# Reading an antibody interface with sporulation initiation phosphotransferase F

The starting design is an antibody Fv modelled against a helix and neighbouring loops of bacterial sporulation initiation phosphotransferase F.

Target: MARILLVDDEPSVRLFYSAVLADEGYDVVEAPSGAEALRLLDAEPPDLIVLDIRLRSQSGLELLQHIASHPARVPVIILTAYASFQDDYTTWLAESYVLKSSDPTEFLAEVHRVLDRRMGRSANLPLRPRNTVSDALFPPSS

Starting design: VH: QVQLVQSGAEVKKPGASVKVSCKAFGYISPYTIIHWVRQAPGQGLEWVGWIVFGYRIARYAQKFQGRVTMTRDTSISTAYMELSRLRSDDTAVYYCARMEPFEGGKLDSWGQGTMVTVSS VL: DIQMTQSPSSVSASVGDRVTIACQASQYVDDYLNWYQQRPGKAPQLLIYKADELASGVPSRFSGSGSGTDFTLTINSLQPEDFATYYCQQSGSDPYTFGGGTKLEIK

Predicted complex (target, then binder):
């Protein structure tokens, strides 16, 4: 049973996506903040982190950088209400960027894809598409 | 602003079932989570469970697992809680409460409560 | 499940007094702590969320503080309508559990 760490500071959003993931058979651990997410990552690394990059007390992009440098090498799916962060090069550290929706179909497809690759369950799936963005400098966030 | 209006008081015998309704007036998003919380006379608040209004996913407190079912009908903006095999210690006021969509996770609107009395 | 402990279980106070109610979580919940007021015979009402944010329409004599595991509700200049029971609730982890309540009696 794959274990997913869900990071979002909105209680109803965490409950919604936690329920959706649990209904798919995943073991879900919630973190309402970046500090709690890092504590949980250190204590028992999950198989996947689902991260909202807009957190009220901390930049989610800074959190993503910390997770990407963590020895456990846990893959990240960004799940956020904001499309505008896709222009930030830091988001390339994540496996996917998914917009929040009451229809979780795209989100669940990305969760299955990323977990299948990490766990070696499907050799027939294509690798995560590489980003074709040029060597452009790291732009400011905003 | 959302207003929650619950069905009226019920008197039941042990072993029966009760179904309490909670109708929402105002906007209810698909993300809205309706919590059910009960309060025995002179006691505190006890969580029974919740249901996601737009996605039909529910979770129940372990104590109620197997005896409670939460449902909803989106066409009339109504959530339901059904409790079976009633016992005298199920006597309580049952509340529904709305968890604020996406920009909050607080129980910001409560129904007026439904008194359920279980007596022989 | 995260256990929420409130103290005191009851308090008597006079109009104009300052009252403080404590709430302790068994596990770290950051600032995801809500307070509810329940007047006799009425449903609970949201008072404070995220430890210190006043809900819409709540008088400024109410304030909340704390983070992590220790939280406080303060009522300055107590009014007759503040006779009620107060509940804390953590919203950091499902299920969102309630404290046992603090009954405030106005002399």
């Amino acid at each position: 049973m794959a274990r997913i760490l869900l990071v979002d500071d909105e209680p109803s959003v965490r409950l919604f996506y936690s329920a959706v993931l649990a209904d798919e058979g995943y073991d879900v651990v919630e973190a309402p903040s970046g500090a709690e997410a890092l504590r949980l990552l250190d204590a028992e690394p999950p198989d996947l982190i689902v991260l909202d990059i807009r957190l009220r007390s901390q930049s989610g992009l800074e959190l993503l950088q910390h997770i990407a440098s963590h020895p456990a090498r846990v893959p990240v799916i960004i799940l956020t209400a904001y499309a505008s962060f896709q222009d930030d090069y830091t988001t390339w550290l994540a496996e996917s960027y998914v917009l929040k929706s009451s229809d979780p179909t795209e989100f669940l497809a990305e969760v299955h894809r990323v977990l299948d690759r990490r766990m070696g369950r499907s050799a027939n799936l294509p690798l995560r598409p590489r980003n074709t963005v040029s060597d452009a400098l790291f732009p400011p966030s905003s | 602003q959302v207003q929650l209006v619950q069905s009226g008081a019920e008197v039941k015998k042990p072993g029966a079932s009760v179904k309490v309704s909670c109708k929402a007036f105002g906007y209810i998003s698909p993300y809205t989570i309706i919590h059910w919380v009960r309060q025995a006379p002179g006691q505190g608040l006890e969580w029974v469970g919740w249901i996601v209004f737009g996605y039909r996913i529910a979770r129940y407190a372990q104590k109620f697992q197997g005896r409670v079912t939460m449902t909803r009908d989106t066409s009339i903006s109504t959530a339901y809680m059904e409790l079976s095999r009633l016992r005298s210690d199920d006597t309580a006021v049952y509340y529904c409460a709305r968890m604020e969509p996406f920009e909050g996770g607080k129980l910001d609107s409560w129904g007026q409560g439904t008194m359920v009395t279980v007596s022989s | 499940d995260i256990q929420m402990t409130q103290s005191p279980s009851s308090v008597s106070a006079s109009v104009g007094d300052r009252v403080t109610i404590a709430c302790q979580a068994s596990q770290y919940v950051d600032d995801y702590l809500n307070w509810y007021q329940q007047r006799p015979g009425k449903a609970p009402q949201l008072l404070i969320y995220k430890a210190d944010e006043l809900a819409s329409g709540v008088p400024s004599r109410f304030s909340g503080s704390g983070s992590g595991t220790d939280f406080t509700l303060t009522i300055n200049s107590l009014q007759p309508e503040d006779f009620a029971t107060y509940y804390c609730q953590q919203s950091g982890s499902d299920p969102y559990t309630f404290g046992g309540g603090t009954k405030l009696e106005i002399k």

Every structure and binding outcome here is computed, and nothing has been measured. Residues are numbered sequentially along each chain, not by an antibody scheme.

The heavy chain covers the target helix, including its hydrophobic residues V13, L15, F16, A19 and V20. The light chain shares L15 and meets more polar ground around target D9, R14 and R56. Each mutant is compared with the working design, the best so far.

## 1. Heavy-chain G105A + light-chain D31I

Would this mutant bind more weakly than the starting design, or more strongly? Far more strongly, the prediction says.

Heavy-chain G105 only grazes the target, whereas alanine rests against target S12 and hydrogen-bonds to it through its backbone. Light-chain position 31 trades a salt bridge with target R56 for packing, while light-chain K50 leaves that arginine's positive charge and pairs with target E10. Both the closer fit and the better charge pairing may help. The two edits carry forward.

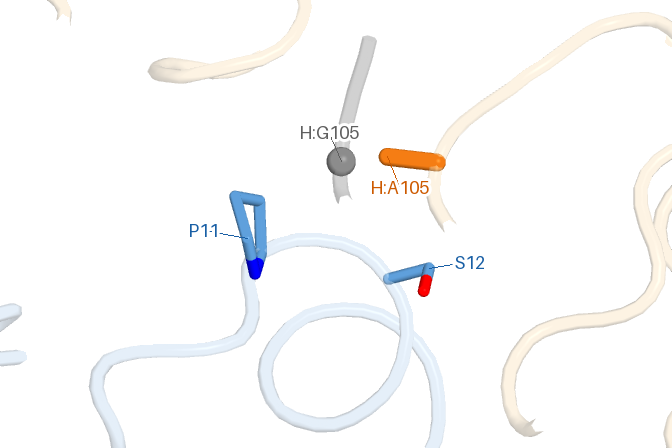
Heavy-chain G105A beside target P11 and S12, with the old residue gray, the new orange and the target blue. Dashes in these pictures mark polar contacts in a single prediction; the discussion ignores those that don't recur across predictions.

## 2. Heavy-chain Y31P + A105D

Is binding preserved here? No, it is predicted to fall.

Heavy-chain D105 still hydrogen-bonds to target S12, but P31 loses the tyrosine's contacts with target F16 and S102. That loss may be responsible, or the cost of drawing a charged aspartate out of water.

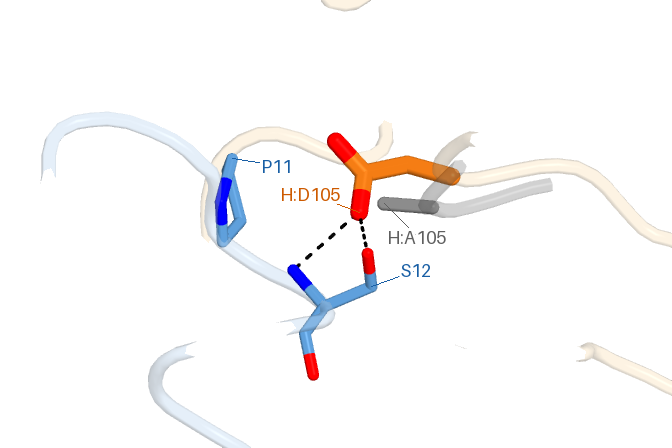
Heavy-chain A105D beside target P11 and S12.

## 3. Heavy-chain V52M + P101A

Could you say whether this change favours binding? Yes, it is computed to be favourable.

The longer methionine keeps target F16 and reaches V20. Heavy-chain A101 retains the backbone hydrogen bond to target S12, and neighbouring F102 exchanges target F16 for K100. Extra reach or a less constrained loop could explain the gain. Both edits join the working design.

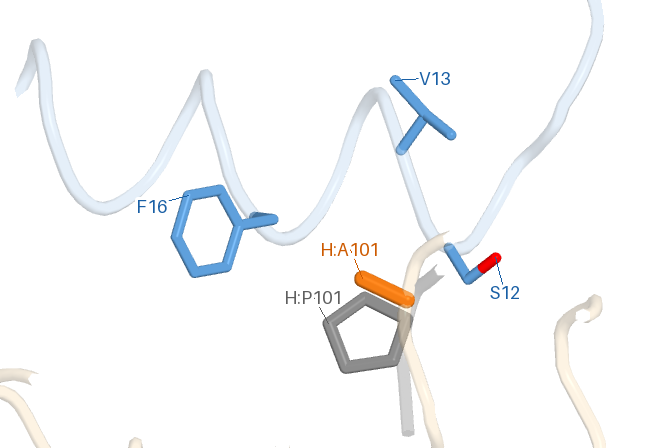
Heavy-chain P101A with target S12, V13 and F16.

## 4. Heavy-chain A105K + light-chain Y96H

Does this mutant gain or lose affinity? It loses a great deal in the model.

The antibody adopts a different pose. Heavy-chain position 105 abandons target S12 for a salt bridge with D88 and packing against Y89 and T90. Light-chain H96 loses the tyrosine's hold on target P11 and L15. Lysine may be too long for the original site, although the histidine could also contribute.

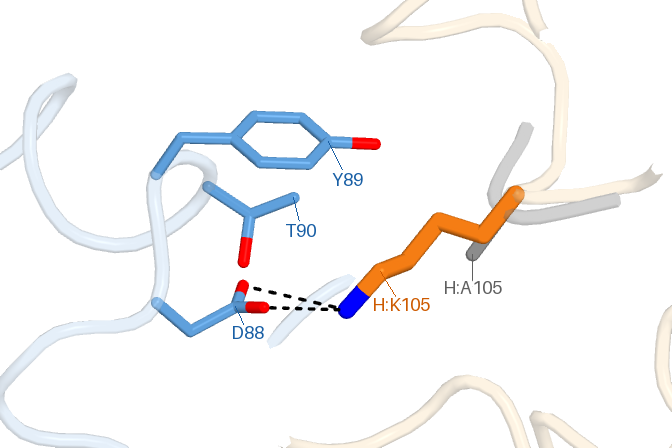
Heavy-chain A105K with target D88, Y89 and T90, the earlier binder overlaid on the mutant's pose.

## 5. Heavy-chain Y31S + Y55F

Would replacing these tyrosines make binding weaker or stronger? Stronger, by prediction.

Heavy-chain S31 gives up hydrogen bonds to the backbone of target K100 and S102, yet touches F16 and S102. Heavy-chain F55 keeps target F16 and P104 and adds V20, a nonpolar patch that plausibly suits a ring without a hydroxyl. Heavy-chain F102 also regains target F16. Both edits are kept, and their separate effects are unknown.

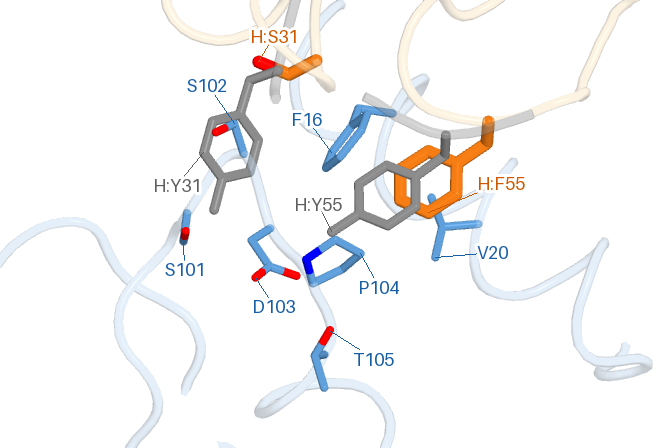
Heavy-chain Y31S + Y55F with target F16, V20 and the stretch from S101 to T105.

## 6. Heavy-chain W50Y + light-chain I31P

Does binding hold up after these edits? No, modelled binding is reduced.

Heavy-chain position 50 still touches target L15, and light-chain position 31 still touches R56, so the direct contacts explain little. Nearby packing shifts both ways: heavy-chain I57 loses target V20, for instance, while heavy-chain M52 gains L15 and A19.

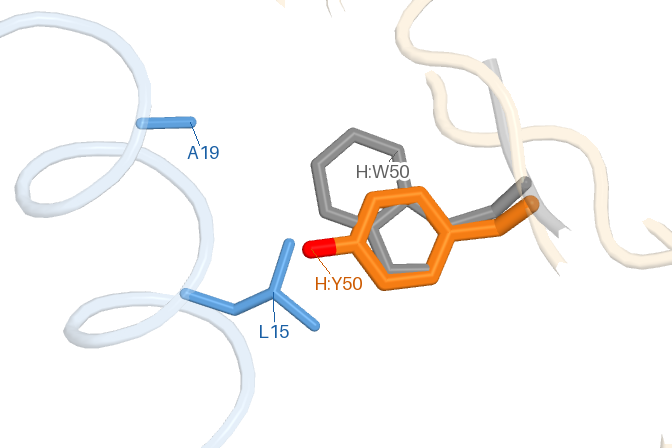
Heavy-chain W50Y near target L15 and A19.

## 7. Heavy-chain A101P + light-chain Y32K

Would you call this pair favourable? No, it is predicted to be strongly unfavourable.

The restored proline contacts target S12 and F16 as alanine does. The lysine, like the tyrosine, hydrogen-bonds to the backbone of target D9 and lies against P11. These contacts do not explain the drop. A stiffer loop and a charge replacing an aromatic ring are possible causes.

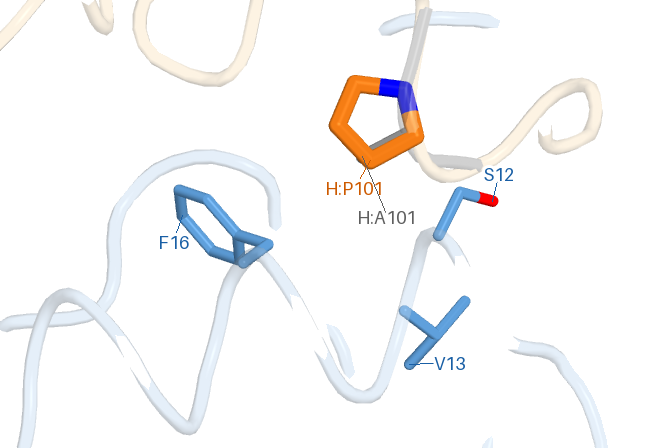
Heavy-chain A101P with target S12, V13 and F16.

## 8. Heavy-chain F102N + A105P

Is affinity gained or lost with these CDR-H3 edits? It is expected to fall.

Heavy-chain F102 spreads across target V13, F16, Y17 and the loop from K100 to S102. Asparagine offers only a hydrogen bond to the backbone of target S101. Proline at 105, lacking a backbone NH, loses the bond to target S12, although heavy-chain G104 forms one instead. The missing aromatic packing is a plausible cost, but it is not tested alone.

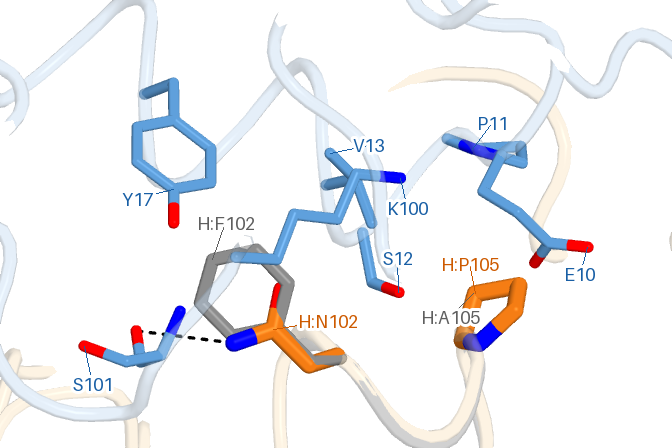
Heavy-chain F102N + A105P near target S12, V13, Y17 and S101, the earlier binder overlaid on the mutant's pose.

## 9. Light-chain Y32G + Y96R

Should we expect weaker binding here, or stronger? Weaker, according to the model.

Glycine loses the tyrosine's hydrogen bond to target D9 and its packing against P11. Arginine only brushes target L15, where light-chain Y96 sits snugly. Neither replacement seems to supply the surface that a ring does.

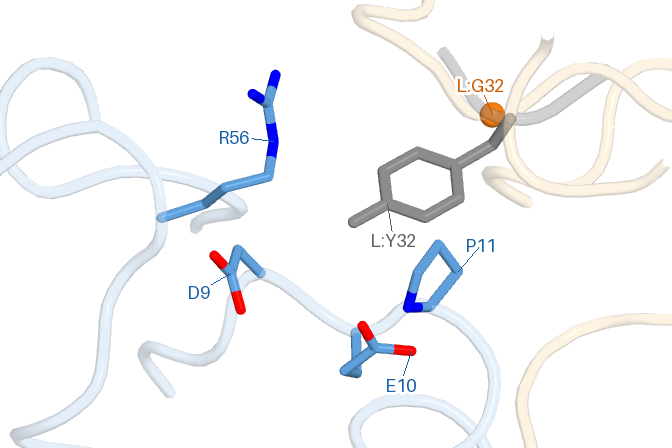
Light-chain Y32G with target D9, E10, P11 and R56.

## 10. Heavy-chain P30L + light-chain S93G

Is binding preserved in this mutant? Yes, predicted binding is essentially unchanged.

Leucine keeps target S102 and adds D103, while light-chain position 93 makes no lasting contact either way. An added contact need not bring an advantage, and the working design stays as it is.

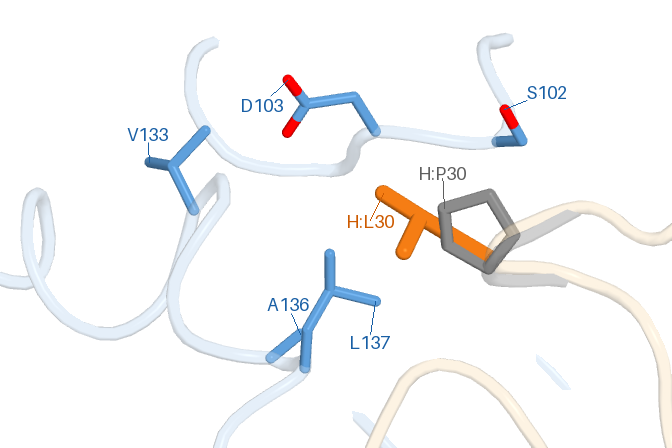
Heavy-chain P30L near target S102 and D103, the earlier binder overlaid on the mutant's pose.

## 11. Heavy-chain I57T + light-chain I31D

Is it favourable to make both isoleucines polar? No, computed binding weakens.

Threonine keeps target A19 but loses V20 and D23. Aspartate restores the salt bridge with target R56, yet light-chain K50 again sits near that like charge, as in the starting design. The bridge may therefore come with an offsetting repulsion.

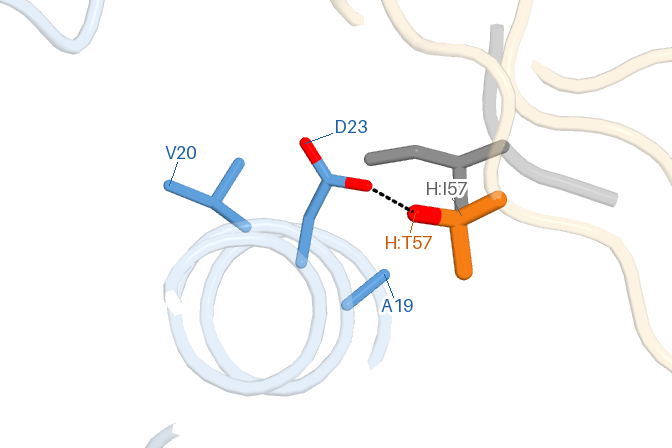
Heavy-chain I57T beside target A19, V20 and D23.

## 12. Light-chain K50H + S91Y

Does affinity rise or fall with these rings? It falls in the prediction.

Histidine, usually uncharged, reduces the salt bridge with target E10 to a hydrogen bond. Tyrosine gains packing against target P11, but contacts elsewhere with S12, L15 and V20 disappear. The lost charge pair, those shifts or both may outweigh the new packing.

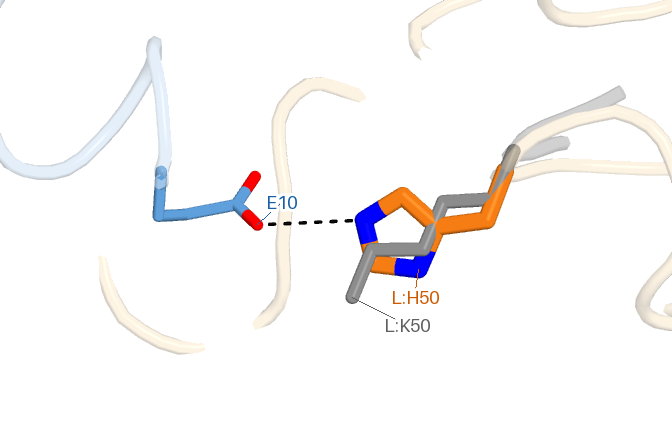
Light-chain K50H beside target E10.

## 13. Heavy-chain S31V + W50V

Would these valines weaken binding or strengthen it? The model expects them to weaken it.

Heavy-chain V31 keeps the serine's partners, but V50 scarcely reaches target L15. Amid other rearrangements, heavy-chain F55 loses target P104 and heavy-chain I57 loses V20. Valine may be too small to stand in for tryptophan.

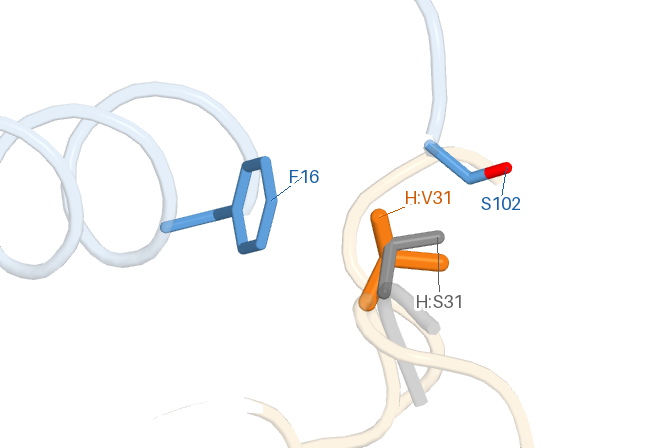
Heavy-chain S31V with target F16 and S102.

## 14. Heavy-chain M52V + E103G

Is binding maintained with these smaller residues? Yes, it is predicted to be about the same.

Valine still touches target F16, and heavy-chain position 103 has no stable target contact before or after. Methionine thus appears dispensable in this setting. Neither edit is carried forward.

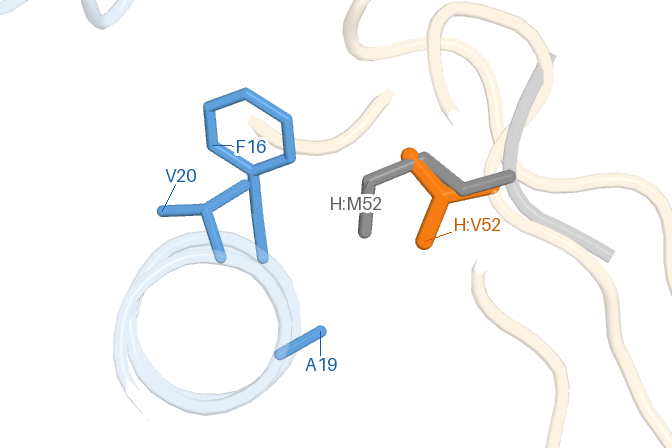
Heavy-chain M52V with target F16, A19 and V20.

## What this target wants from a binder

The best design overall is mutant 5, predicted to bind far better than the start. It carries heavy-chain Y31S + V52M + Y55F + P101A + G105A and light-chain D31I.

Final design: VH: QVQLVQSGAEVKKPGASVKVSCKAFGYISPSTIIHWVRQAPGQGLEWVGWIMFGFRIARYAQKFQGRVTMTRDTSISTAYMELSRLRSDDTAVYYCARMEAFEGAKLDSWGQGTMVTVSS VL: DIQMTQSPSSVSASVGDRVTIACQASQYVDIYLNWYQQRPGKAPQLLIYKADELASGVPSRFSGSGSGTDFTLTINSLQPEDFATYYCQQSGSDPYTFGGGTKLEIK

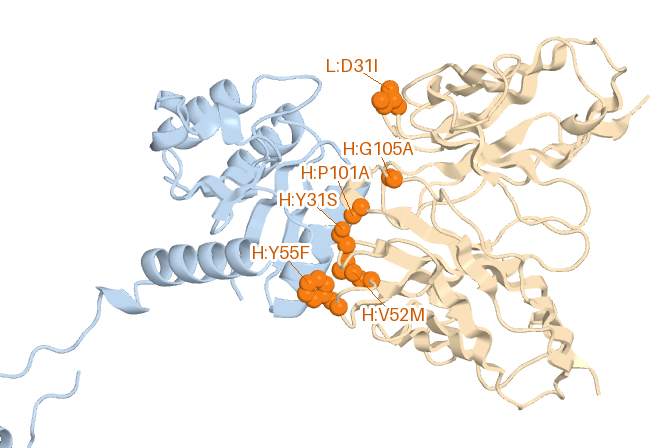
The final complex, with the target pale blue, the binder pale orange and side chains that differ from the start as orange spheres.

Because the edits come in pairs, preferences at single positions are inferences. The predictions favour hydrophobic cover for the target helix: heavy-chain F102 over V13, F16 and Y17, heavy-chain F55 and I57 around V20, and heavy-chain W50 and light-chain Y96 against L15. They also favour small residues at heavy-chain 101 and 105, where alanines hydrogen-bond to target S12 through their backbones.

At the polar edge, they favour light-chain Y32 against target D9 and P11, and light-chain K50 paired with target E10. Light-chain I31 lies against target R56, while light-chain D30 supplies the salt bridge.

Heavy-chain 30, 52 and 103 and light-chain 93 tolerate the edits tried. The predictions discourage shrinking the main hydrophobic contacts, putting charge at heavy-chain 105 or in place of the light-chain tyrosines, and adding prolines to the contacting loops.